Q: The target is a zinc transport system ATP-binding protein from Bacillota.

Target sequence: MYDINIENLSVYYGPVCALQNINLKVKSNEILGIMGPNGGGKTTLLKTILKIIKPTEGKVSIKGDSSIGYVPQFTVFNRSFPINVLDVVLMGKLSRKIKWFQKYSFKDKKDAEELINKLGLLELKNRQIGQLSGGQLQKVLIARALITDPKILILDEPTANLDTKAKKEIHEMLKKLSENKTILIVTHEMKDIFPYIDTAAYVNKTLHYYENPQKLKSEIFEKTYGYSIGTINKEKVIDKKITGHKEDEDDQRII

Starting minibinder: MELSPERKEIIEEINELQDEVVRKGGSQKEFKQVLWNLLLAVDSGTKTDEEFKEEIEEIREKLNQ

Predicted complex (target, then binder):
């Protein structure tokens, strides 16, 4: 069954075509990697799924009006502003508009503390956000998006500017969450994501869907180096040099 | 991605309000949560410029009470 169904989607900003005739179906409890160049329309696609932007043509259907947790690429953060981990996670319960004097129920606080604990952050519950590592902050933002128990989680560049260990921790966390949630990960950096996704979509005005992400990985490598990545895989399985290509799961030479 | 001049101004206003909350001291927990969430909304793109302006003005009015 599909949690997200996109049919003949086009989005124009005045005369500029940002997305053209996109078709995409996202299965329940899968991780979809959405990839492509900056400016290729990935953010426009996310915003259309989130119902922030209305498509010019076509439609986006979300199964059963399922709630969506959204983790944006966080760029305008003020680290000096005094707010703690528990407060940030609880704010995921707030409505889109300001509600003054909002009180969190006992259940809200319990839910927030359980999420904080589940993500390995319990000892940081009262820590000021500015004192966290980038990886810790990212986990807090994921917790904030999860507090409403959404079926669908969308993350925009969730591992940008994280070190290798933190990237791995985030990806492993998302893999575990996908047992019960449908996850869309948007990234322009492709080298680290392939072991952690079930399917892929490459977006550059149009969309090319890959039920097997390794095929996209191979196509990216071939475009960069002018030969088939499938040859590398055969050589690695049989012997280092039989096929003449490397196994390219860790291709740091692809930008 | 470049921000529009209007969106840059919105970020500046939110930062100024955050600084004002800090300068005023005291228990400003409700303002802290609202302002932090509003700044996060800039990155998420979940609010229009008009919604930001309305909420900034509401916060400013309440802070001066």
């Amino acid at each position: 069954m599909y949690d997200i169904n996109i049919e003949n989607l086009s989005v124009y900003y005045g005369p500029v075509c940002a997305l053209q005739n996109i078709n995409l179906k996202v299965k329940s409890n899968e991780i979809l990697g959405i990839m492509g160049p900056n400016g290729g329309g990935k953010t426009t696609l996310l915003k259309t799924i989130l119902k922030i932007i209305k498509p010019t043509e076509g439609k986006v259907s979300i199964k059963g009006d399922s709630s969506i947790g959204y983790v944006p690429q966080f760029t305008v953060f003020n680290r000096s502003f005094p707010i703690n981990v528990l407060d940030v996670v609880l704010m995921g319960k707030l409505s889109r508009k300001i509600k003054w004097f909002q009180k969190y129920s006992f259940k809200d606080k319990k839910d927030a503390e359980e999420l904080i604990n589940k993500l390995g952050l319990l000892e940081l519950k009262n820590r000021q956000i500015g004192q966290l590592s980038g990886g810790q902050l990212q986990k807090v933002l994921i917790a904030r998006a999860l507090i409403t128990d959404p079926k669908i989680l969308i993350l925009d560049e969730p591992t940008a500017n994280l070190d290798t260990k933190a990237k791995k921790e985030i990806h492993e966390m998302l893999k575990k969450l996908s047992e019960n949630k449908t996850i869309l990960i948007v990234t322009h950096e492709m080298k680290d994501i392939f072991p952690y996704i079930d399917t892929a979509a490459y977006v550059n005005k149009t969309l090319h869907y890959y039920e097997n992400p390794q095929k996209l990985k191979s196509e990216i490598f071939e475009k960069t180096y002018g030969y088939s990545i499938g040859t590398i895989n055969k050589e690695k399985v049989i012997d280092k040099k039989i096929t003449g290509h490397k196994e390219d799961e860790d291709d740091q030479r692809i930008i | 991605m470049e921000l529009s001049p209007e969106r840059k101004e919105i970020i500046e206003e939110i930062n100024e309000l955050q600084d004002e909350v800090v300068r005023k001291g005291g228990s400003q927990k409700e303002f802290k949560q609202v302002l932090w969430n509003l700044l996060l909304a800039v990155d998420s793109g979940t609010k229009t410029d008009e919604e930001f302006k309305e909420e900034i003005e509401e916060i400013r009015e309440k802070l001066n009470q």

All structures and binding outcomes here are computed predictions, untested by experiment.

For the first round, describe the change in predicted affinity resulting from the binder mutation Q33I.

A: Predicted affinity rises. On the binder's second helix, Q33 touches target M91 and Y104, while isoleucine keeps only M91. A nonpolar side chain may suit that methionine better. This variant becomes the parent, the design that further mutations build on and are compared with.

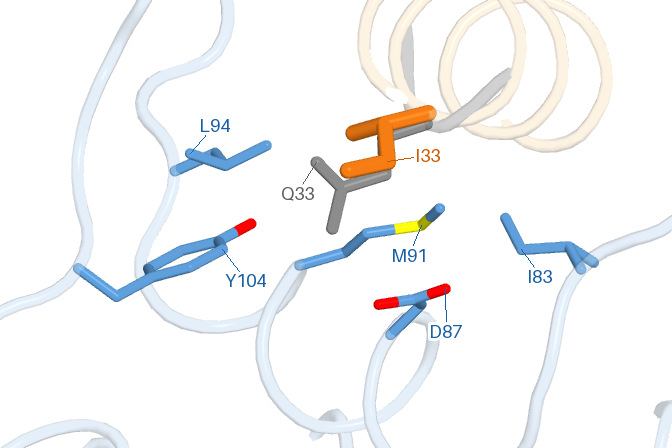
Q33I near target M91 and Y104, with the old side chain gray, the new one orange and target residues blue. In every panel, a dashed line is a polar contact in that particular model; a bond that most other predictions lack is treated as absent in the text.

Q: If we make K47R, do we lose affinity?

A: No, predicted affinity is kept. Either loop residue hydrogen-bonds to the backbone of target R96, so the two positive side chains seem interchangeable. The parent retains K47.

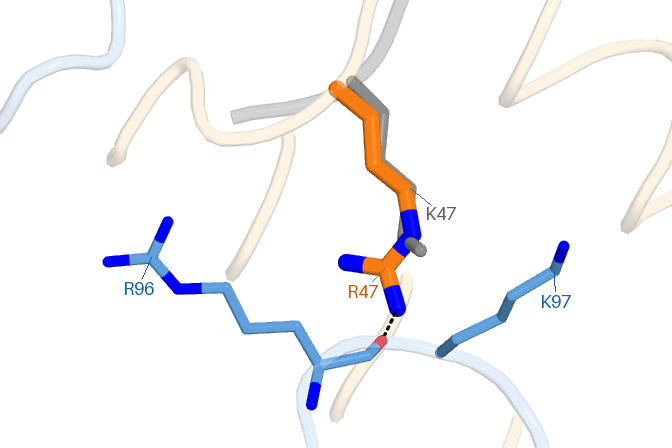
K47R beside target R96 and K97.

Q: True or false: I59Q weakens binding.

A: True, predicted binding becomes far weaker. In the third helix, I59 rests against target I98 and W100, and with glutamine the binder cannot be placed reliably. A polar amide probably suits this greasy patch poorly. I59 stays.

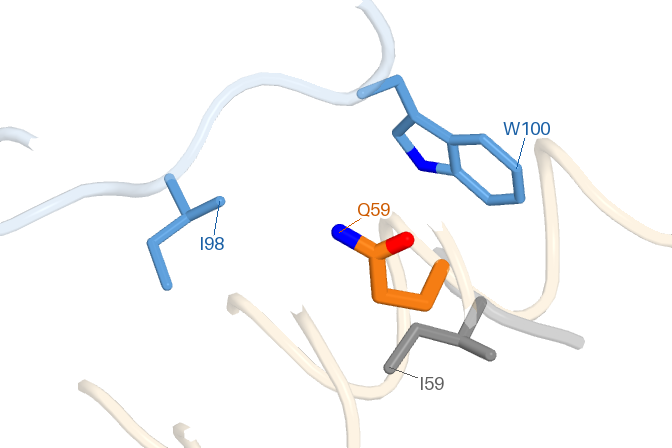
I59Q with target I98 and W100.

Q: Label the variant carrying Q18E and K29S as gain, loss or neutral for binding.

A: A large predicted loss. Q18, in the first helix, hydrogen-bonds to target N78 and touches F81, while K29, in the second, forms a salt bridge with target D87. The variant has no dependable bound structure and is dropped. Making the binder more negative near D87 may hurt, but the mutations' effects cannot be separated.

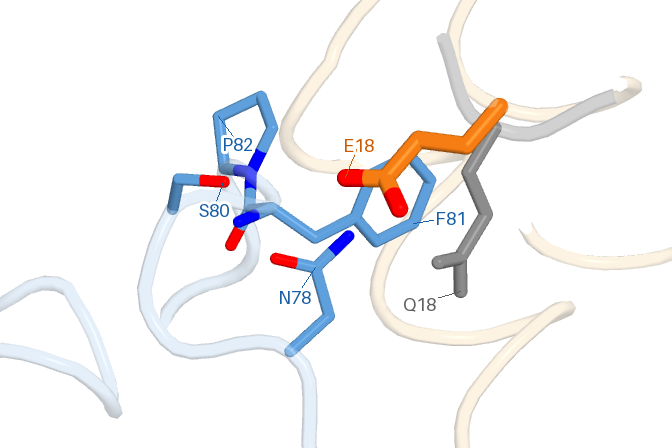
Q18E laid onto the parent's pose, near target N78, S80, F81 and P82.

Q: What happens to predicted affinity with V34I?

A: It rises. Both second-helix residues contact target I98 and W100, and the extra carbon plausibly fills the space better. Binder D43 also picks up target P72, and binder K62 reaches target F101. I34 joins the parent.

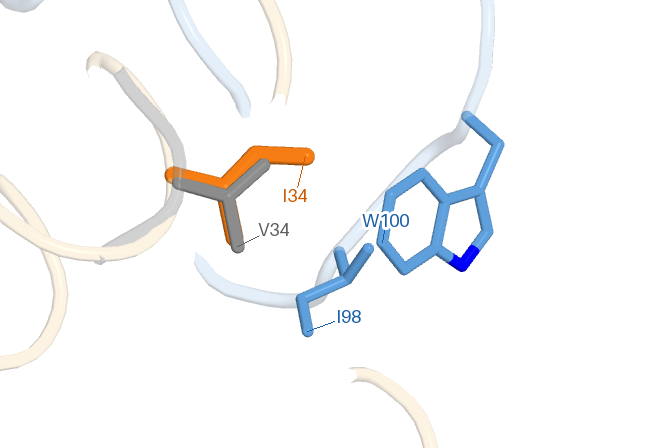
V34I beside target I98 and W100.

Q: Does K62M cost us affinity?

A: No, modelled affinity holds. Methionine lies against target W100 and F101 as lysine does, suggesting that this third-helix contact needs no charge. Binder E51 loses its salt bridge to target R96 with little apparent consequence. The parent keeps K62.

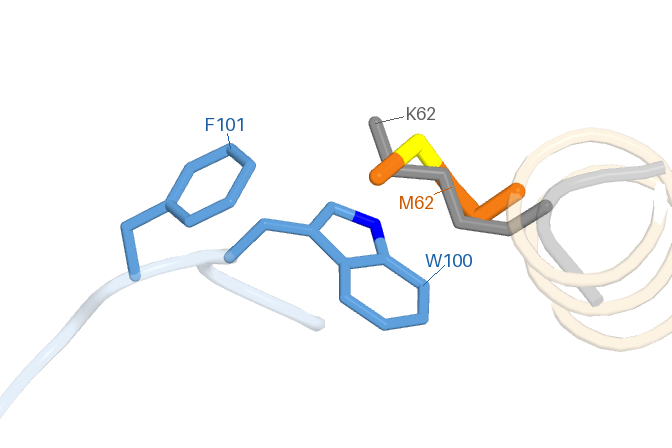
K62M with target W100 and F101.

Q: True or false: L40F makes a weaker binder.

A: False, it is predicted to bind more strongly. In the second helix, L40 touches target F74 and R144. Phenylalanine keeps both and adds P72 and L141, so the ring appears to fill this largely nonpolar pocket more fully. Although binder W36 loses target F77, F40 is carried forward.

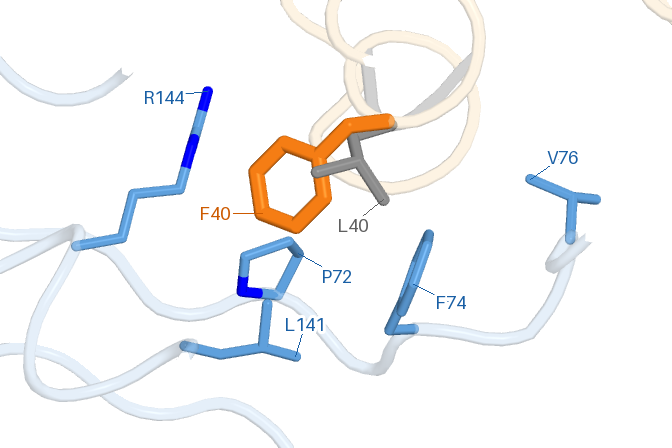
L40F among target P72, F74, L141 and R144.

Q: Is S44A a gain, a loss or neutral?

A: Neutral, by prediction. At the end of the second helix, serine contacts target Y70 and P72, and alanine only P72. The hydroxyl seems dispensable, but the parent is unchanged.

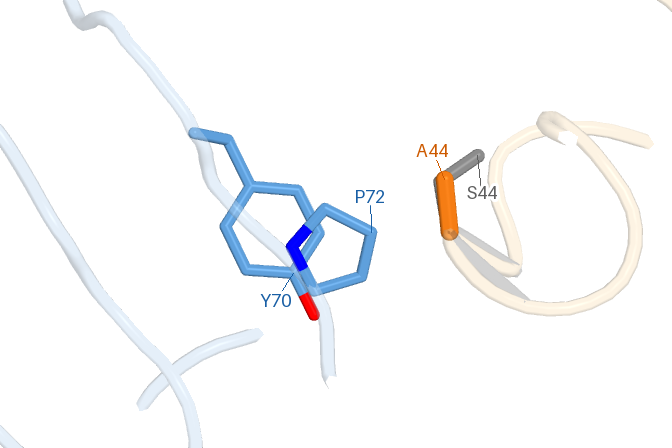
S44A beside target Y70 and P72.

Q: Describe how predicted affinity responds to S44F.

A: It falls. Phenylalanine meets the same target residues as serine, Y70 and P72, so the contacts offer no explanation. Since alanine is tolerated, the ring may simply be too bulky. S44 stays.

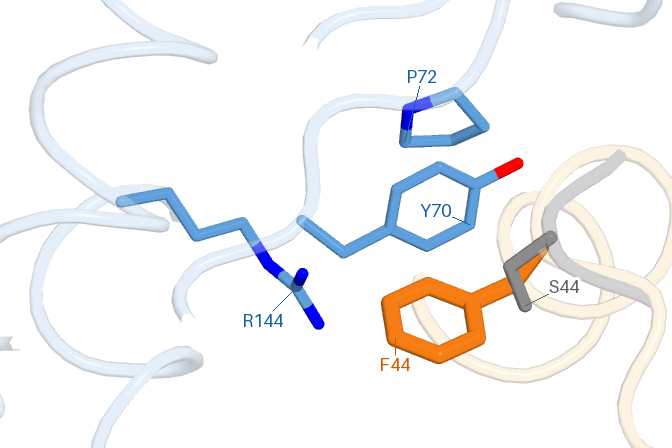
S44F with target Y70, P72 and R144.

Q: If we make F31L, do we lose affinity?

A: No, computed affinity is about the same. Both side chains reach target W100 from the second helix, so an aromatic ring appears unnecessary here. The parent retains F31.

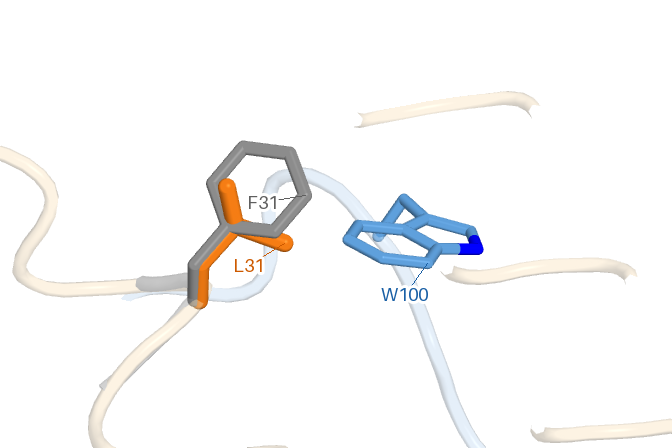
F31L beside target W100.

Q: True or false: T46W weakens binding.

A: True, predicted binding weakens. The loop residue T46 touches target I52, and its backbone hydrogen-bonds to target R96. Tryptophan lies against target I52, Y70 and R96 but loses that bond, perhaps because its bulk shifts the loop. T46 stays.

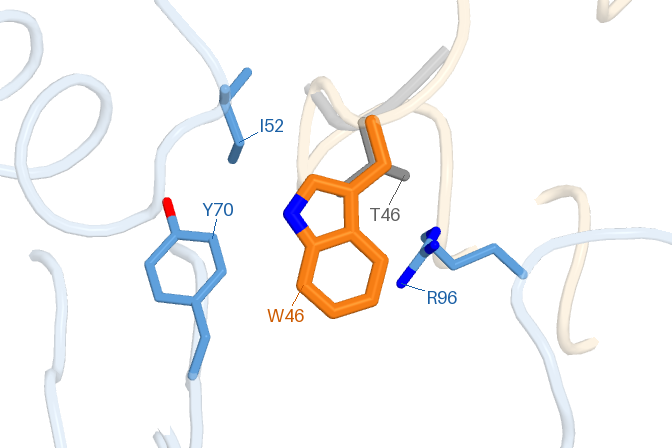
T46W among target I52, Y70 and R96.

Q: How would you label Q18F: gain, loss or neutral?

A: A predicted loss. The ring contacts target F81 and P82 but gives up glutamine's hydrogen bond to target N78, which binder N15 now bonds to. Binder V22 and K32 lose target F81, and binder N37 loses target M91, suggesting that the ring displaces useful packing. The mutation is dropped.

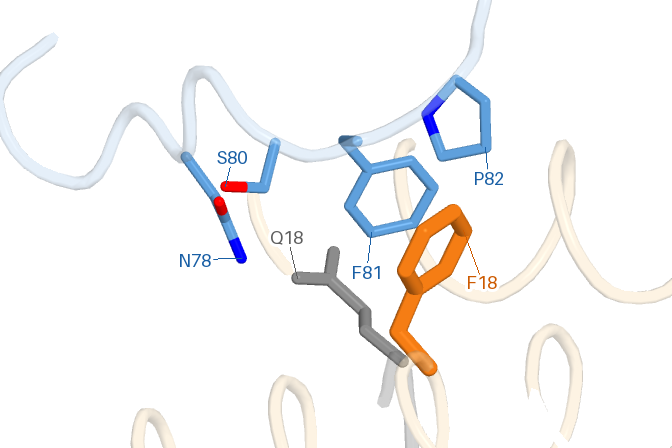
Q18F near target N78, S80, F81 and P82.

Q: What does E30L do to predicted affinity?

A: It falls sharply. From the second helix, E30 leans on target W100 and F101 and hydrogen-bonds to the F101 backbone. Leucine's side chain cannot make that bond, which may be why no convincing complex emerges. E30 stays.

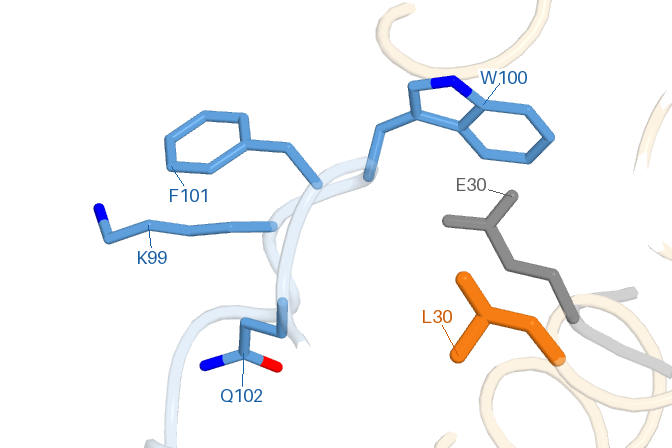
E30L beside target K99, W100, F101 and Q102.

Q: Do we lose affinity with F40Q?

A: Yes, predicted affinity drops steeply. Of the ring's target partners, P72, F74, L141 and R144, glutamine keeps only F74. Binder N37 also loses its hydrogen bond to target R144, and binder W36 trades target F74 for F77. This round again suggests a pocket that prefers a large nonpolar group, and F40 remains.

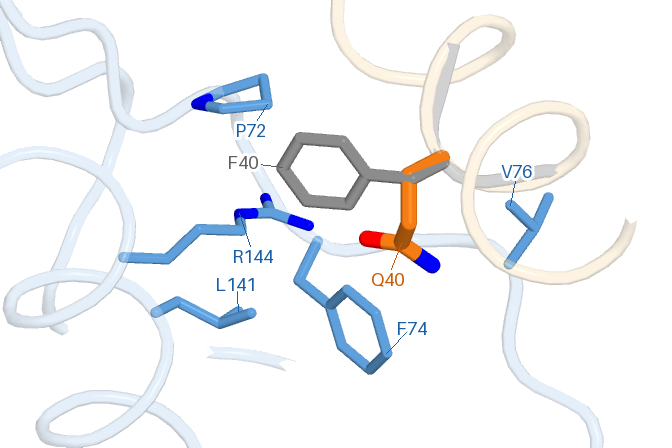
F40Q among target P72, F74, L141 and R144.

Q: True or false: D19E makes a weaker binder.

A: False; predicted binding barely shifts. In the first helix, D19 only grazes target N78, and glutamate finds no lasting partner, so little seems to be at stake. The parent keeps D19.

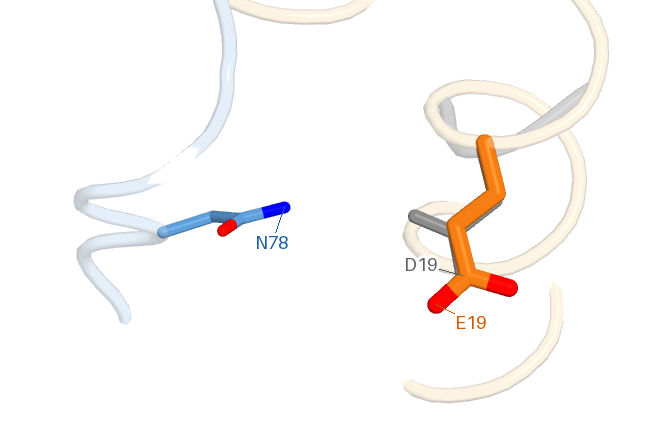
D19E near target N78.

Q: Label F31M together with E55F as gain, loss or neutral.

A: A large predicted loss. M31 keeps the contact with target W100, while F55, in the third helix, retains target I98 and adds W100. Elsewhere, binder D19 bonds to target N78 and binder K47 meets target I98, but binder N37, V42 and D43 lose target M91, V76 and Q73, respectively. The second helix may sit less well, though neither mutation can be blamed alone. Both are dropped.

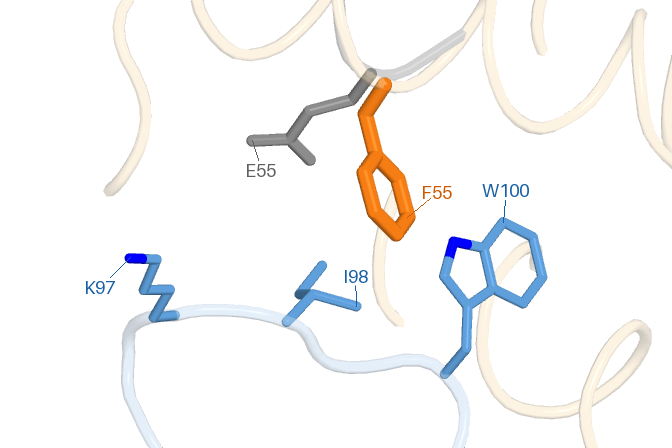
E55F beside target K97, I98 and W100.

Q: Describe the change in predicted affinity from L3F with Q18M.

A: Predicted affinity rises. Near the binder's start, loop residue L3 has no consistent partner, whereas F3 reaches target V76. M18 lies against target N78 and F81, and binder N15 takes over the hydrogen bond to N78. Flexible methionine may fit where phenylalanine does not, but either mutation could supply the gain. Both enter the parent.

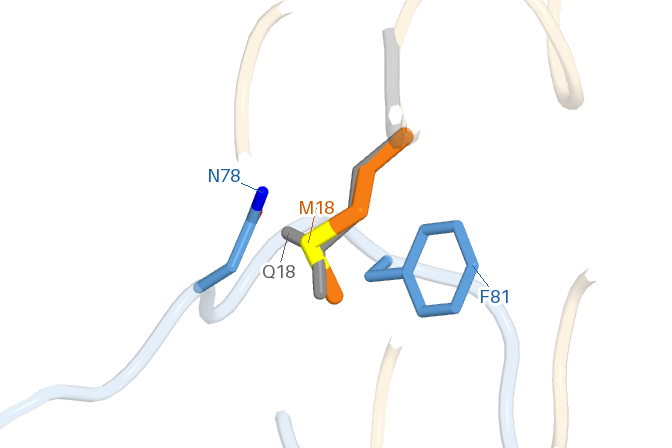
Q18M with target N78 and F81.

Q: If we make F31L and W36M, do we lose affinity?

A: No, affinity is expected to hold. L31 still touches target W100. In the second helix, M36 keeps target F81, I83 and M91 but lacks tryptophan's contacts with F74 and V88, and binder F40 loses target P72. New contacts from binder I33, N37 and L39 to target D87, L94 and F77, respectively, may compensate. The parent stands.

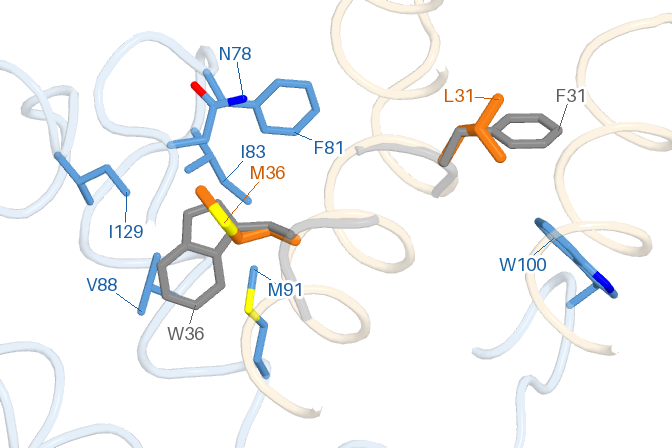
W36M and F31L with target F81, I83, V88, M91 and W100.

Q: Which design ranks best overall?

A: The one carrying L3F, Q18M, Q33I, V34I and L40F. It has a confidently modelled interface and is predicted to bind far better than the start.

Its sequence: MEFSPERKEIIEEINELMDEVVRKGGSQKEFKIILWNLLFAVDSGTKTDEEFKEEIEEIREKLNQ

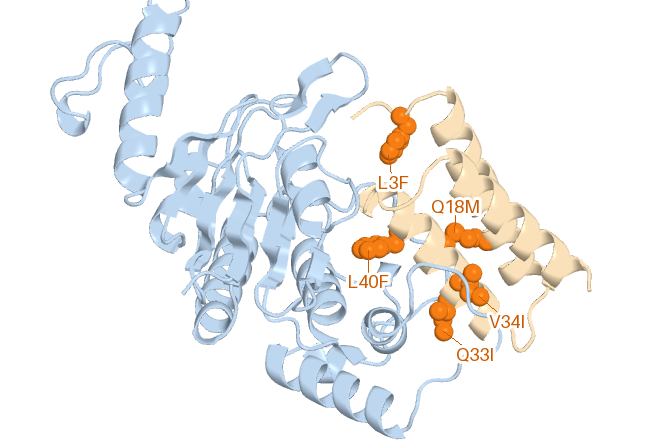
The whole final complex, with the target pale blue, the binder pale orange and side chains that differ from the start as orange spheres.

Q: What does this target want from a binder?

A: The predictions favor a broad nonpolar face centered on the second helix. That means phenylalanine at binder position 40 for the pocket of target P72, F74, L141 and R144, isoleucine at 33 against target M91, and isoleucines at 34 and 59 against target I98 and W100. Position 36 covers target F81, I83 and M91 with tryptophan, or with methionine when paired with L31. Binder F3 and M18 are favored together, contacting target V76 and F81.

They also favor keeping the polar links around that face, especially binder E30 to the target F101 backbone, and possibly binder K29 to target D87. Binder N37 and D43 form hydrogen bonds too, though no round tests them. Positions 19, 31, 47 and 62 tolerate the similarly sized replacements tried singly, and 44 does best small. The changes to avoid, by these predictions, are glutamine at 40 or 59, leucine at 30, bulky rings at 18, 44 or 46, and the pairs Q18E with K29S and F31M with E55F.